# Nanobody interface with an archaeal CRM domain protein

The target was a CRM domain-containing protein from Archaea. Its binding site combined a glutamate-rich helix with two nearby loops. The binder was a 115-residue nanobody (VHH).

Target sequence: MSALRKRDTKGSKFCAWCQEMKEIPANIRRMAHDRDFRVTLRIGRSGLSDAMYDELNAQLSSRKVVKIKINKGLTDEREERRQIFEEIAERTGSVLVDARGNVAIYWLK

Starting nanobody: QLQLVESGGGLVQAGGSMRLSCAASRNIDVVRIGWHRQAPGKQRELVAKILLKSIKYADSVKGRFTISRDNTKNTVYLQMNSLKVEDTAVYYCAAFDLSNSQDYWGQGTQVTVSS

Predicted structure:
Amino acid sequence: MSALRKRDTKGSKFCAWCQEMKEIPANIRRMAHDRDFRVTLRIGRSGLSDAMYDELNAQLSSRKVVKIKINKGLTDEREERRQIFEEIAERTGSVLVDARGNVAIYWLK
Amino acid sequence: QLQLVESGGGLVQAGGSMRLSCAASRNIDVVRIGWHRQAPGKQRELVAKILLKSIKYADSVKGRFTISRDNTKNTVYLQMNSLKVEDTAVYYCAAFDLSNSQDYWGQGTQVTVSS
């Protein structure tokens, strides 16, 4: 997974997401890249609602590693999508393990 | 409901500067806020938008306009520099709230650039 870096100008080059990738256990990383790991939550037209977060938090509490997919209509910008995935991790207190296209994988430590 | 109130428009000489403000009635942390403009006889077009740390500009304003956000004031700004007569338009603040997928529009503010 490519490192997310938005600061090519100066100053702080610390990448919190890059740091968290180094701290993810190997078994979690293997699970995230498993071809049979299914999306179990799809974020539809209702968006990032309280109900969506309730469901995601329940799945994270039960399964620890959850794969989600967001509706293409929520955003069509790659950079905006990255920001949304990071916001979801922050709101759930989970780690963003991987993100590709409209799909992201979260791990509750 | 999200209410948007634009301010800062008016008359300015070409080459001048102007700052528009869009005050939101509530928290805008996960709200995409942008500026659109409509010149007489033309379709409304995106000028700039911001969501979290993501920013996008129309090609016609890149390098001259800067969008920014102050979450403590629930306000988004559009700093417009090196203004041209073709920037003359009604500027609308628009929001898309990702938490409910709803769109909201302000009433618009006129920007007139005289030569």

All structures and outcomes here came from comparing computer predictions, and none was measured. Residues were numbered sequentially along each chain, without an antibody numbering scheme. Every mutation was in the nanobody, and each variant was built on and compared with the reference, meaning the best design so far.

At the start, the nanobody's CDR1 and CDR2 loops mainly faced the target's helix, with Arg32 forming a salt bridge to target Glu80, and Lys49 and Lys56 to the adjacent Glu77. CDR3 followed the target's Arg45–Ser49 loop.

## CDR3 backbone pairing and the helix face

Leucine 98 to histidine with asparagine 100 to glutamine seemed to diminish predicted affinity sharply. Leu98 had paired its backbone with target Leu48 and nestled against target Leu48, Leu74 and Ile84, whereas Asn100 only grazed the target. The variant could not be placed reliably. A polar ring probably suited that hydrophobic patch poorly.

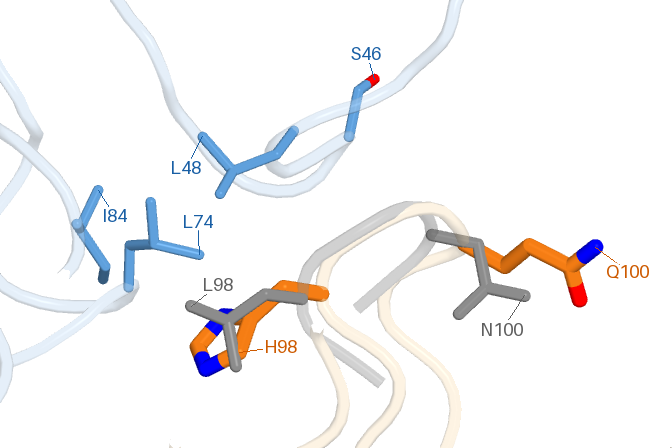
Leucine 98 to histidine and asparagine 100 to glutamine (old side chains gray, new orange) beside target Ser46, Leu48, Leu74 and Ile84 (blue). Here and below, any dashes link polar atoms that lie close in one sampled model; the text counts only contacts that most of the models share.

Relative to the reference, arginine 32 to lysine, leucine 52 to valine, serine 99 to threonine and serine 101 to threonine made a far poorer predicted binder. Lys32 formed salt bridges with target Asp76 and Glu80 but lacked arginine's hydrogen bond to the Leu74 backbone. Val52 no longer reached target Glu87, and Thr99 lost the backbone pairing with target Ser49. Extra salt bridges apparently did not compensate.

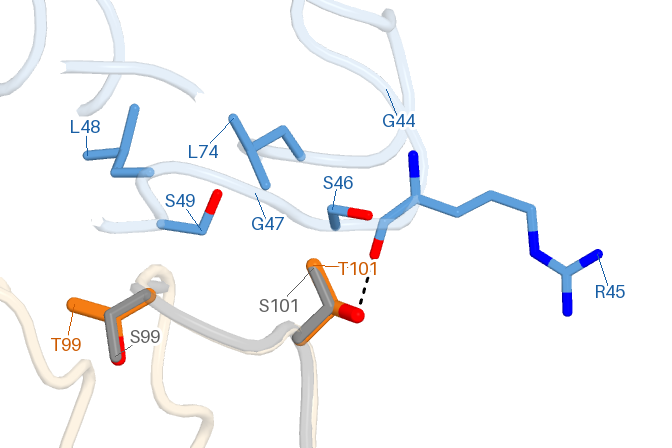
Serine 99 to threonine and serine 101 to threonine beside target Arg45 through Ser49.

The next model carried leucine 51 to aspartate and leucine 98 to alanine, which appeared to impair binding severely. No dependable complex emerged. Leu51 had rested on target Glu80 and Ile84, where aspartate would probably be repelled, and alanine would fill little of Leu98's space.

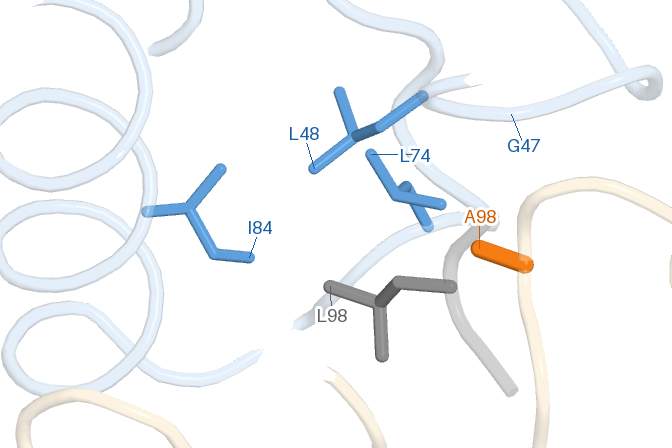
Leucine 98 to alanine, overlaid on the reference pose, near target Leu48, Leu74 and Ile84.

For arginine 32 to histidine, leucine 51 to histidine, leucine 52 to methionine and serine 54 to arginine, the takeaway was that predicted binding deteriorated greatly. The original residues had all touched the target's helix, and the variant's placement was uncertain. Losing Arg32's salt bridge may have contributed.

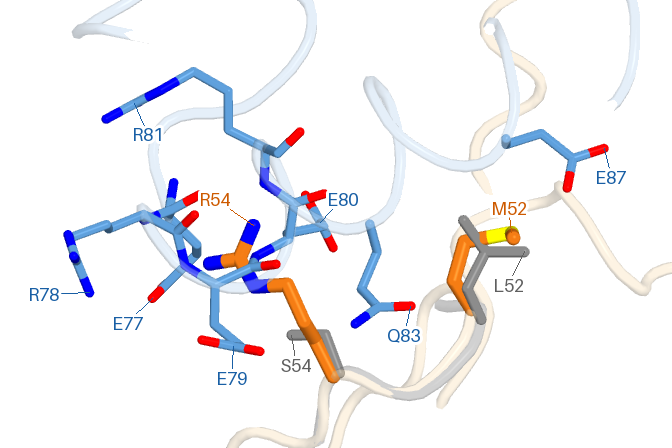
Serine 54 to arginine and leucine 52 to methionine, overlaid on the reference pose, near target Glu79, Glu80, Gln83 and Glu87.

The variant with leucine 52 to histidine and serine 99 to tyrosine, set against the reference, was a much weaker predicted binder. Leu52 had lain against target Gln83 and Glu87, and Ser99 had paired with target Ser49. Without a trustworthy new structure, the cause remained open.

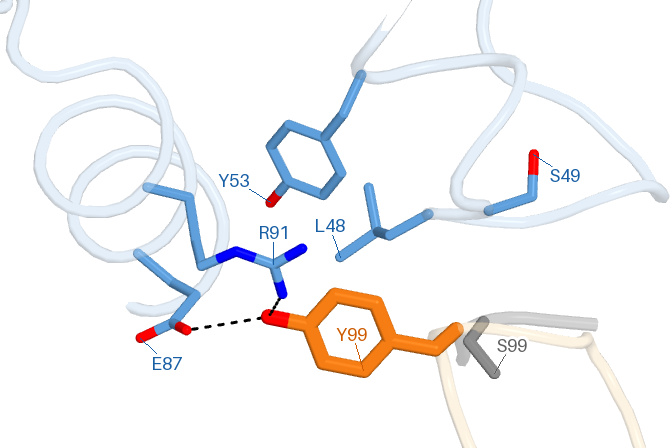
Serine 99 to tyrosine with target Leu48, Ser49 and Tyr53.

A variant combining valine 30 to threonine, serine 54 to leucine, phenylalanine 96 to alanine and serine 99 to aspartate behaved as a badly compromised binder in the model. It found no convincing orientation. Val30 had touched target Glu87, Ser54 target Glu79 and Glu80, and Phe96 had skimmed target Leu74. Added negative charge was one plausible liability at this acidic site.

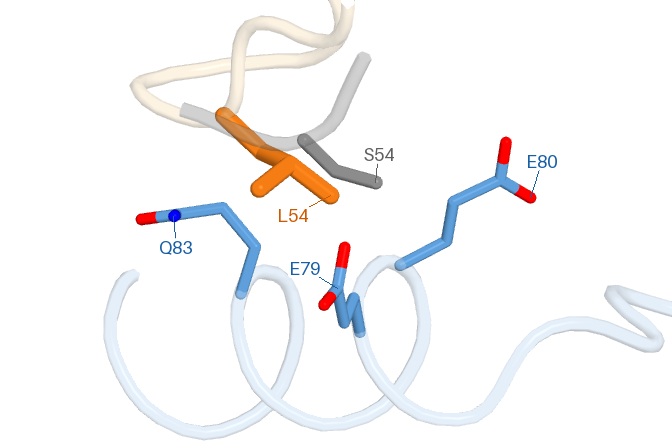
Serine 54 to leucine with target Glu79, Glu80 and Gln83.

## The CDR2 and CDR3 tips

Leucine 52 to phenylalanine, lysine 53 to arginine, serine 99 to tyrosine and serine 101 to asparagine seemed to lower predicted affinity. Phe52 added contact with target Ile84, Arg53 a salt bridge to target Glu86, and Asn101 a hydrogen bond to target Gly44. Tyr99 bonded to target Asp50 but gave up the Ser49 backbone pairing. With so much gained, the contacts did not readily explain the decline.

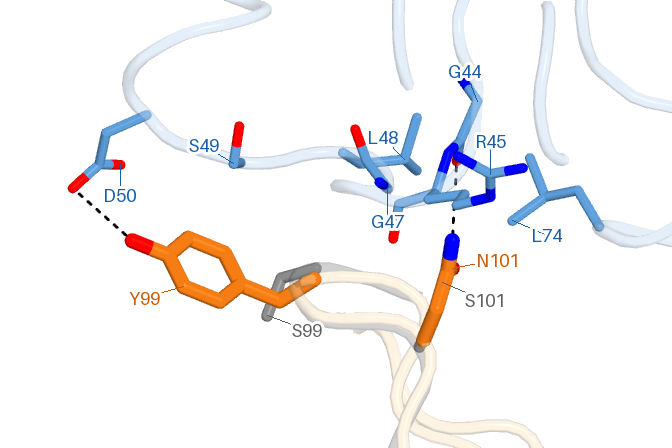
Serine 101 to asparagine and serine 99 to tyrosine near target Gly44, Arg45, Ser49 and Asp50.

Compared with the reference, serine 99 to asparagine and serine 101 to tryptophan made a much poorer predicted binder. Trp101 spread across both target loops, but the serines' hydrogen bonds to the backbone of target Ser49 and Arg45 disappeared. Bulk was apparently no substitute here.

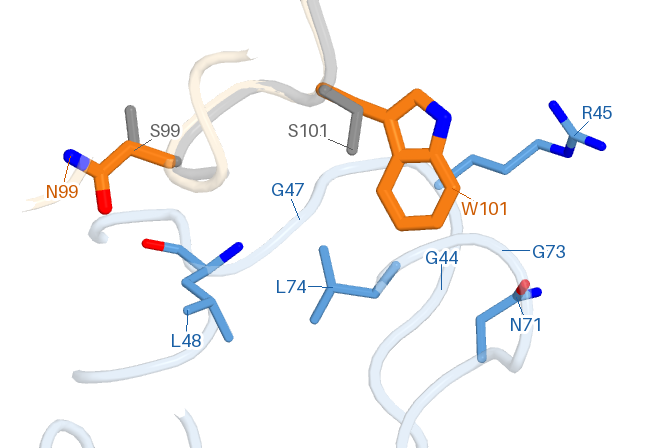
Serine 101 to tryptophan and serine 99 to asparagine near target Arg45, Leu48, Asn71 and Leu74.

Modelled next were leucine 51 to histidine and asparagine 100 to threonine, which appeared to impair binding heavily. His51 kept leucine's contacts with target Glu80 and Ile84 and added a hydrogen bond to that glutamate, while residue 100 stayed peripheral. The contacts showed no clear cause, though burying a polar ring may have been costly.

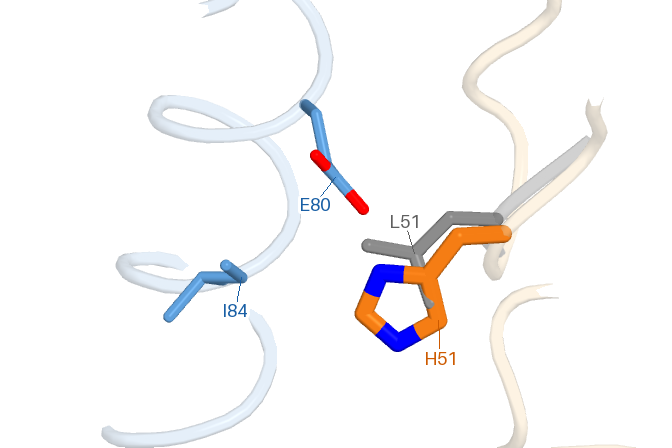
Leucine 51 to histidine beside target Glu80 and Ile84.

With leucine 52 to phenylalanine, serine 54 to glycine, asparagine 100 to arginine and serine 101 to glutamate, the upshot was a steep fall in predicted binding. Phe52 broadened its contacts, but Gly54 exchanged packing against target Glu79 and Glu80 for a backbone hydrogen bond to Gln83. Glu101 bonded to target Asn71 instead of Arg45, and Arg100 remained marginal. Either exchange could have hurt.

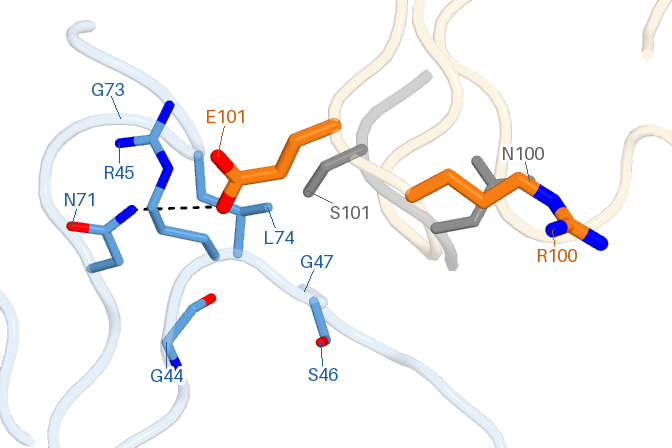
Serine 101 to glutamate and asparagine 100 to arginine near target Arg45, Ser46, Asn71 and Leu74.

The variant with leucine 52 to phenylalanine, lysine 56 to tyrosine, serine 99 to arginine and serine 101 to glycine, set against the reference, was a roughly equivalent predicted binder. Phe52 gained target Ile84, yet the salt bridges to target Glu77 vanished, as did the hydrogen bonds to target Ser49 and Arg45. The contacts did not explain this tolerance. The starting design remained the reference.

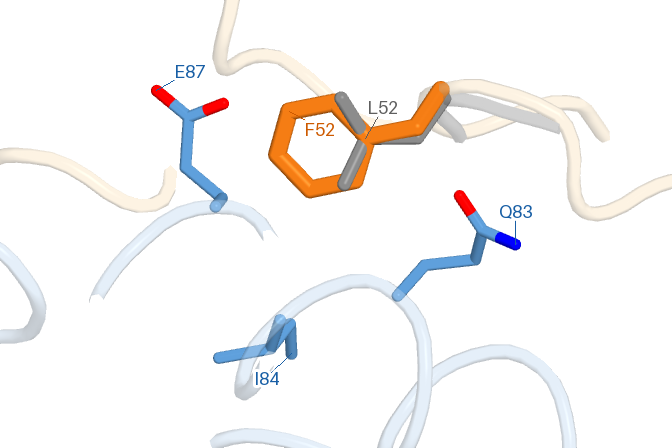
Leucine 52 to phenylalanine beside target Gln83, Ile84 and Glu87.

## The acidic helix edge and the Leu74 patch

A variant carrying serine 54 to lysine, leucine 98 to serine, serine 99 to leucine and serine 101 to threonine behaved as a severely compromised binder in the prediction. Its position on the target was unresolved. Small, polar serine probably could not replace Leu98 against target Leu48, Leu74 and Ile84, although that mutation was not isolated.

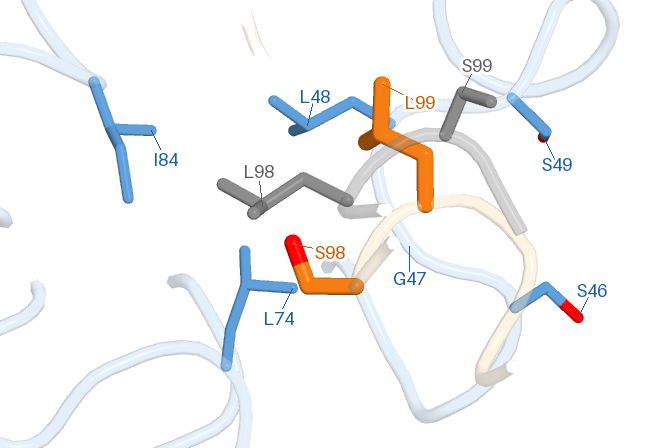
Leucine 98 to serine and serine 99 to leucine, overlaid on the reference pose, near target Leu48, Ser49, Leu74 and Ile84.

Serine 54 to tyrosine, phenylalanine 96 to arginine, leucine 98 to methionine and serine 101 to asparagine seemed to enhance predicted affinity. Tyr54 extended serine's footprint to target Gln83 and Glu77, hydrogen bonding to the latter. Arg96 bonded to the backbone of target Gly73 and Leu74, which phenylalanine's ring could not do. Met98 preserved the backbone pairing with target Leu48 and hydrophobic contact with Leu74 and Ile84, while Asn101 kept the bond to target Arg45. No single mutation could be credited, and all four entered the new reference.

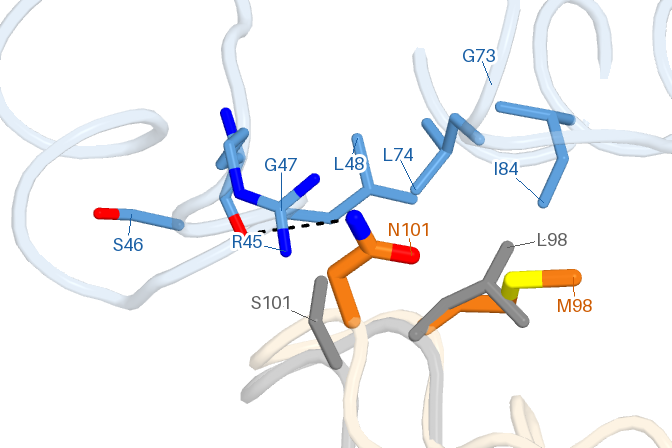
Leucine 98 to methionine and serine 101 to asparagine near target Arg45, Leu48, Leu74 and Ile84.

Relative to this reference, tyrosine 54 to glutamine and lysine 56 to glutamine made a far poorer predicted binder. Gln54 touched only target Glu79, and Gln56 lost the salt bridge to target Glu77. Since an earlier variant had tolerated replacing Lys56, the missing aromatic ring was the likelier cause.

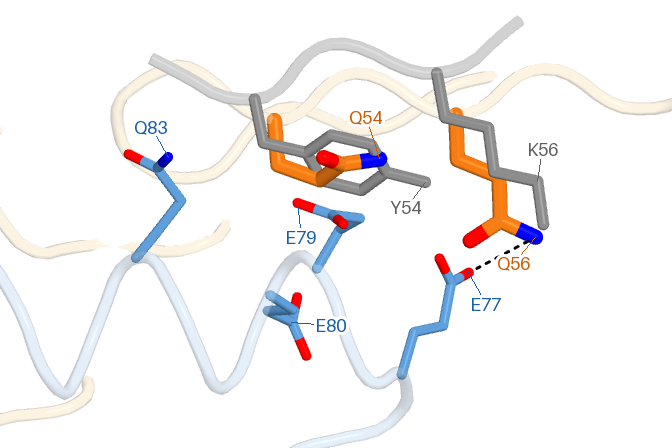
Tyrosine 54 to glutamine and lysine 56 to glutamine beside target Glu77, Glu79, Glu80 and Gln83.

## Around target Gln83 and the loop backbones

Modelling valine 30 to aspartate, lysine 53 to valine, asparagine 100 to leucine and asparagine 101 to aspartate suggested greatly impaired binding. No reliable arrangement was found. Val30 had sat against target Glu87 and Asn101 had bonded to the backbone of target Arg45. Adding two acids while removing a lysine plausibly caused repulsion from the acidic site.

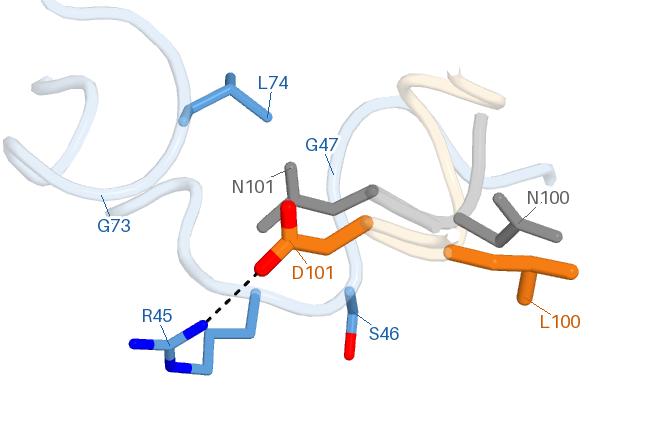
Asparagine 101 to aspartate and asparagine 100 to leucine with target Arg45, Ser46 and Leu74.

For lysine 53 to asparagine and asparagine 101 to glycine, the takeaway was that predicted binding improved. Residue 53 kept its backbone hydrogen bond to target Gln83, which binder Leu51 now also touched. However, Gly101 lost the bond to target Arg45, and binder Asp29 sat near the like-charged target Glu87, so the contacts explained the gain poorly. Both mutations were carried into the reference.

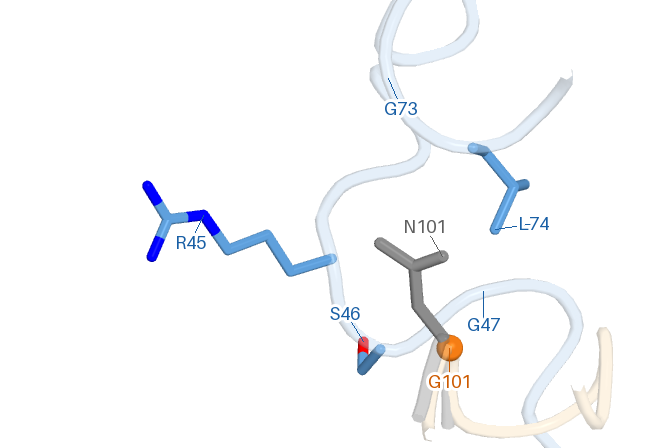
Asparagine 101 to glycine near target Arg45, Ser46 and Leu74.

The variant with asparagine 53 to lysine and arginine 96 to phenylalanine, set against that reference, was a weaker predicted binder. Lys53 retained the backbone bond to target Gln83. Phe96 leaned on target Leu74 but lacked arginine's hydrogen bonds to that loop, a likely cost even though binder Arg32 regained its own bond there. Neither mutation was kept.

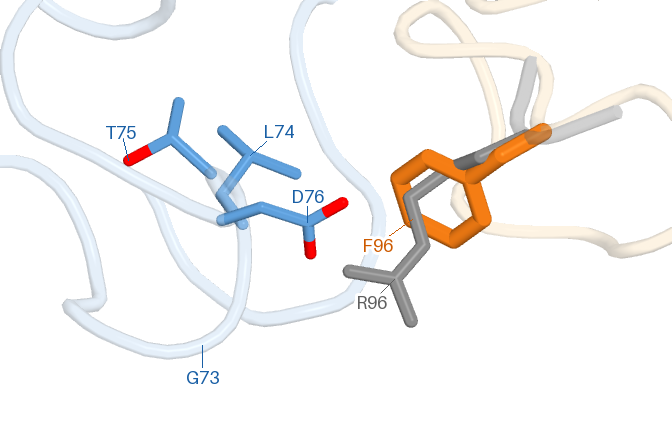
Arginine 96 to phenylalanine beside target Gly73, Leu74, Thr75 and Asp76.

## The whole interface

The best design, predicted to bind far better than the start, carried lysine 53 to asparagine, serine 54 to tyrosine, phenylalanine 96 to arginine, leucine 98 to methionine and serine 101 to glycine.

Final nanobody: QLQLVESGGGLVQAGGSMRLSCAASRNIDVVRIGWHRQAPGKQRELVAKILLNYIKYADSVKGRFTISRDNTKNTVYLQMNSLKVEDTAVYYCAARDMSNGQDYWGQGTQVTVSS

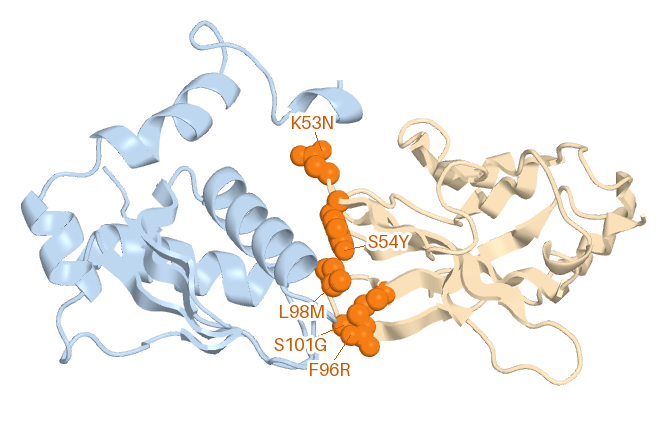
The final complex, with the target pale blue, the nanobody pale orange and side chains that differ from the start as orange spheres.

Because mutations always came in groups, preferences at single positions remained inferences. Along the target's helix, the predictions favored a binder with hydrophobic Val30, Leu51 and Leu52, and a tyrosine at 54 that could both pack and hydrogen bond. Positively charged Arg32, Lys49 and Lys56 complemented target Asp76, Glu77 and Glu80. In CDR3, they favored arginine at 96 to bond with the target's backbone, methionine or leucine at 98 for the hydrophobic patch, and serine at 99 for backbone pairing, while 101 needed no side chain. They argued against polar or small residues at binder positions 51 and 98, great bulk at 101, and added negative charge facing this acidic site.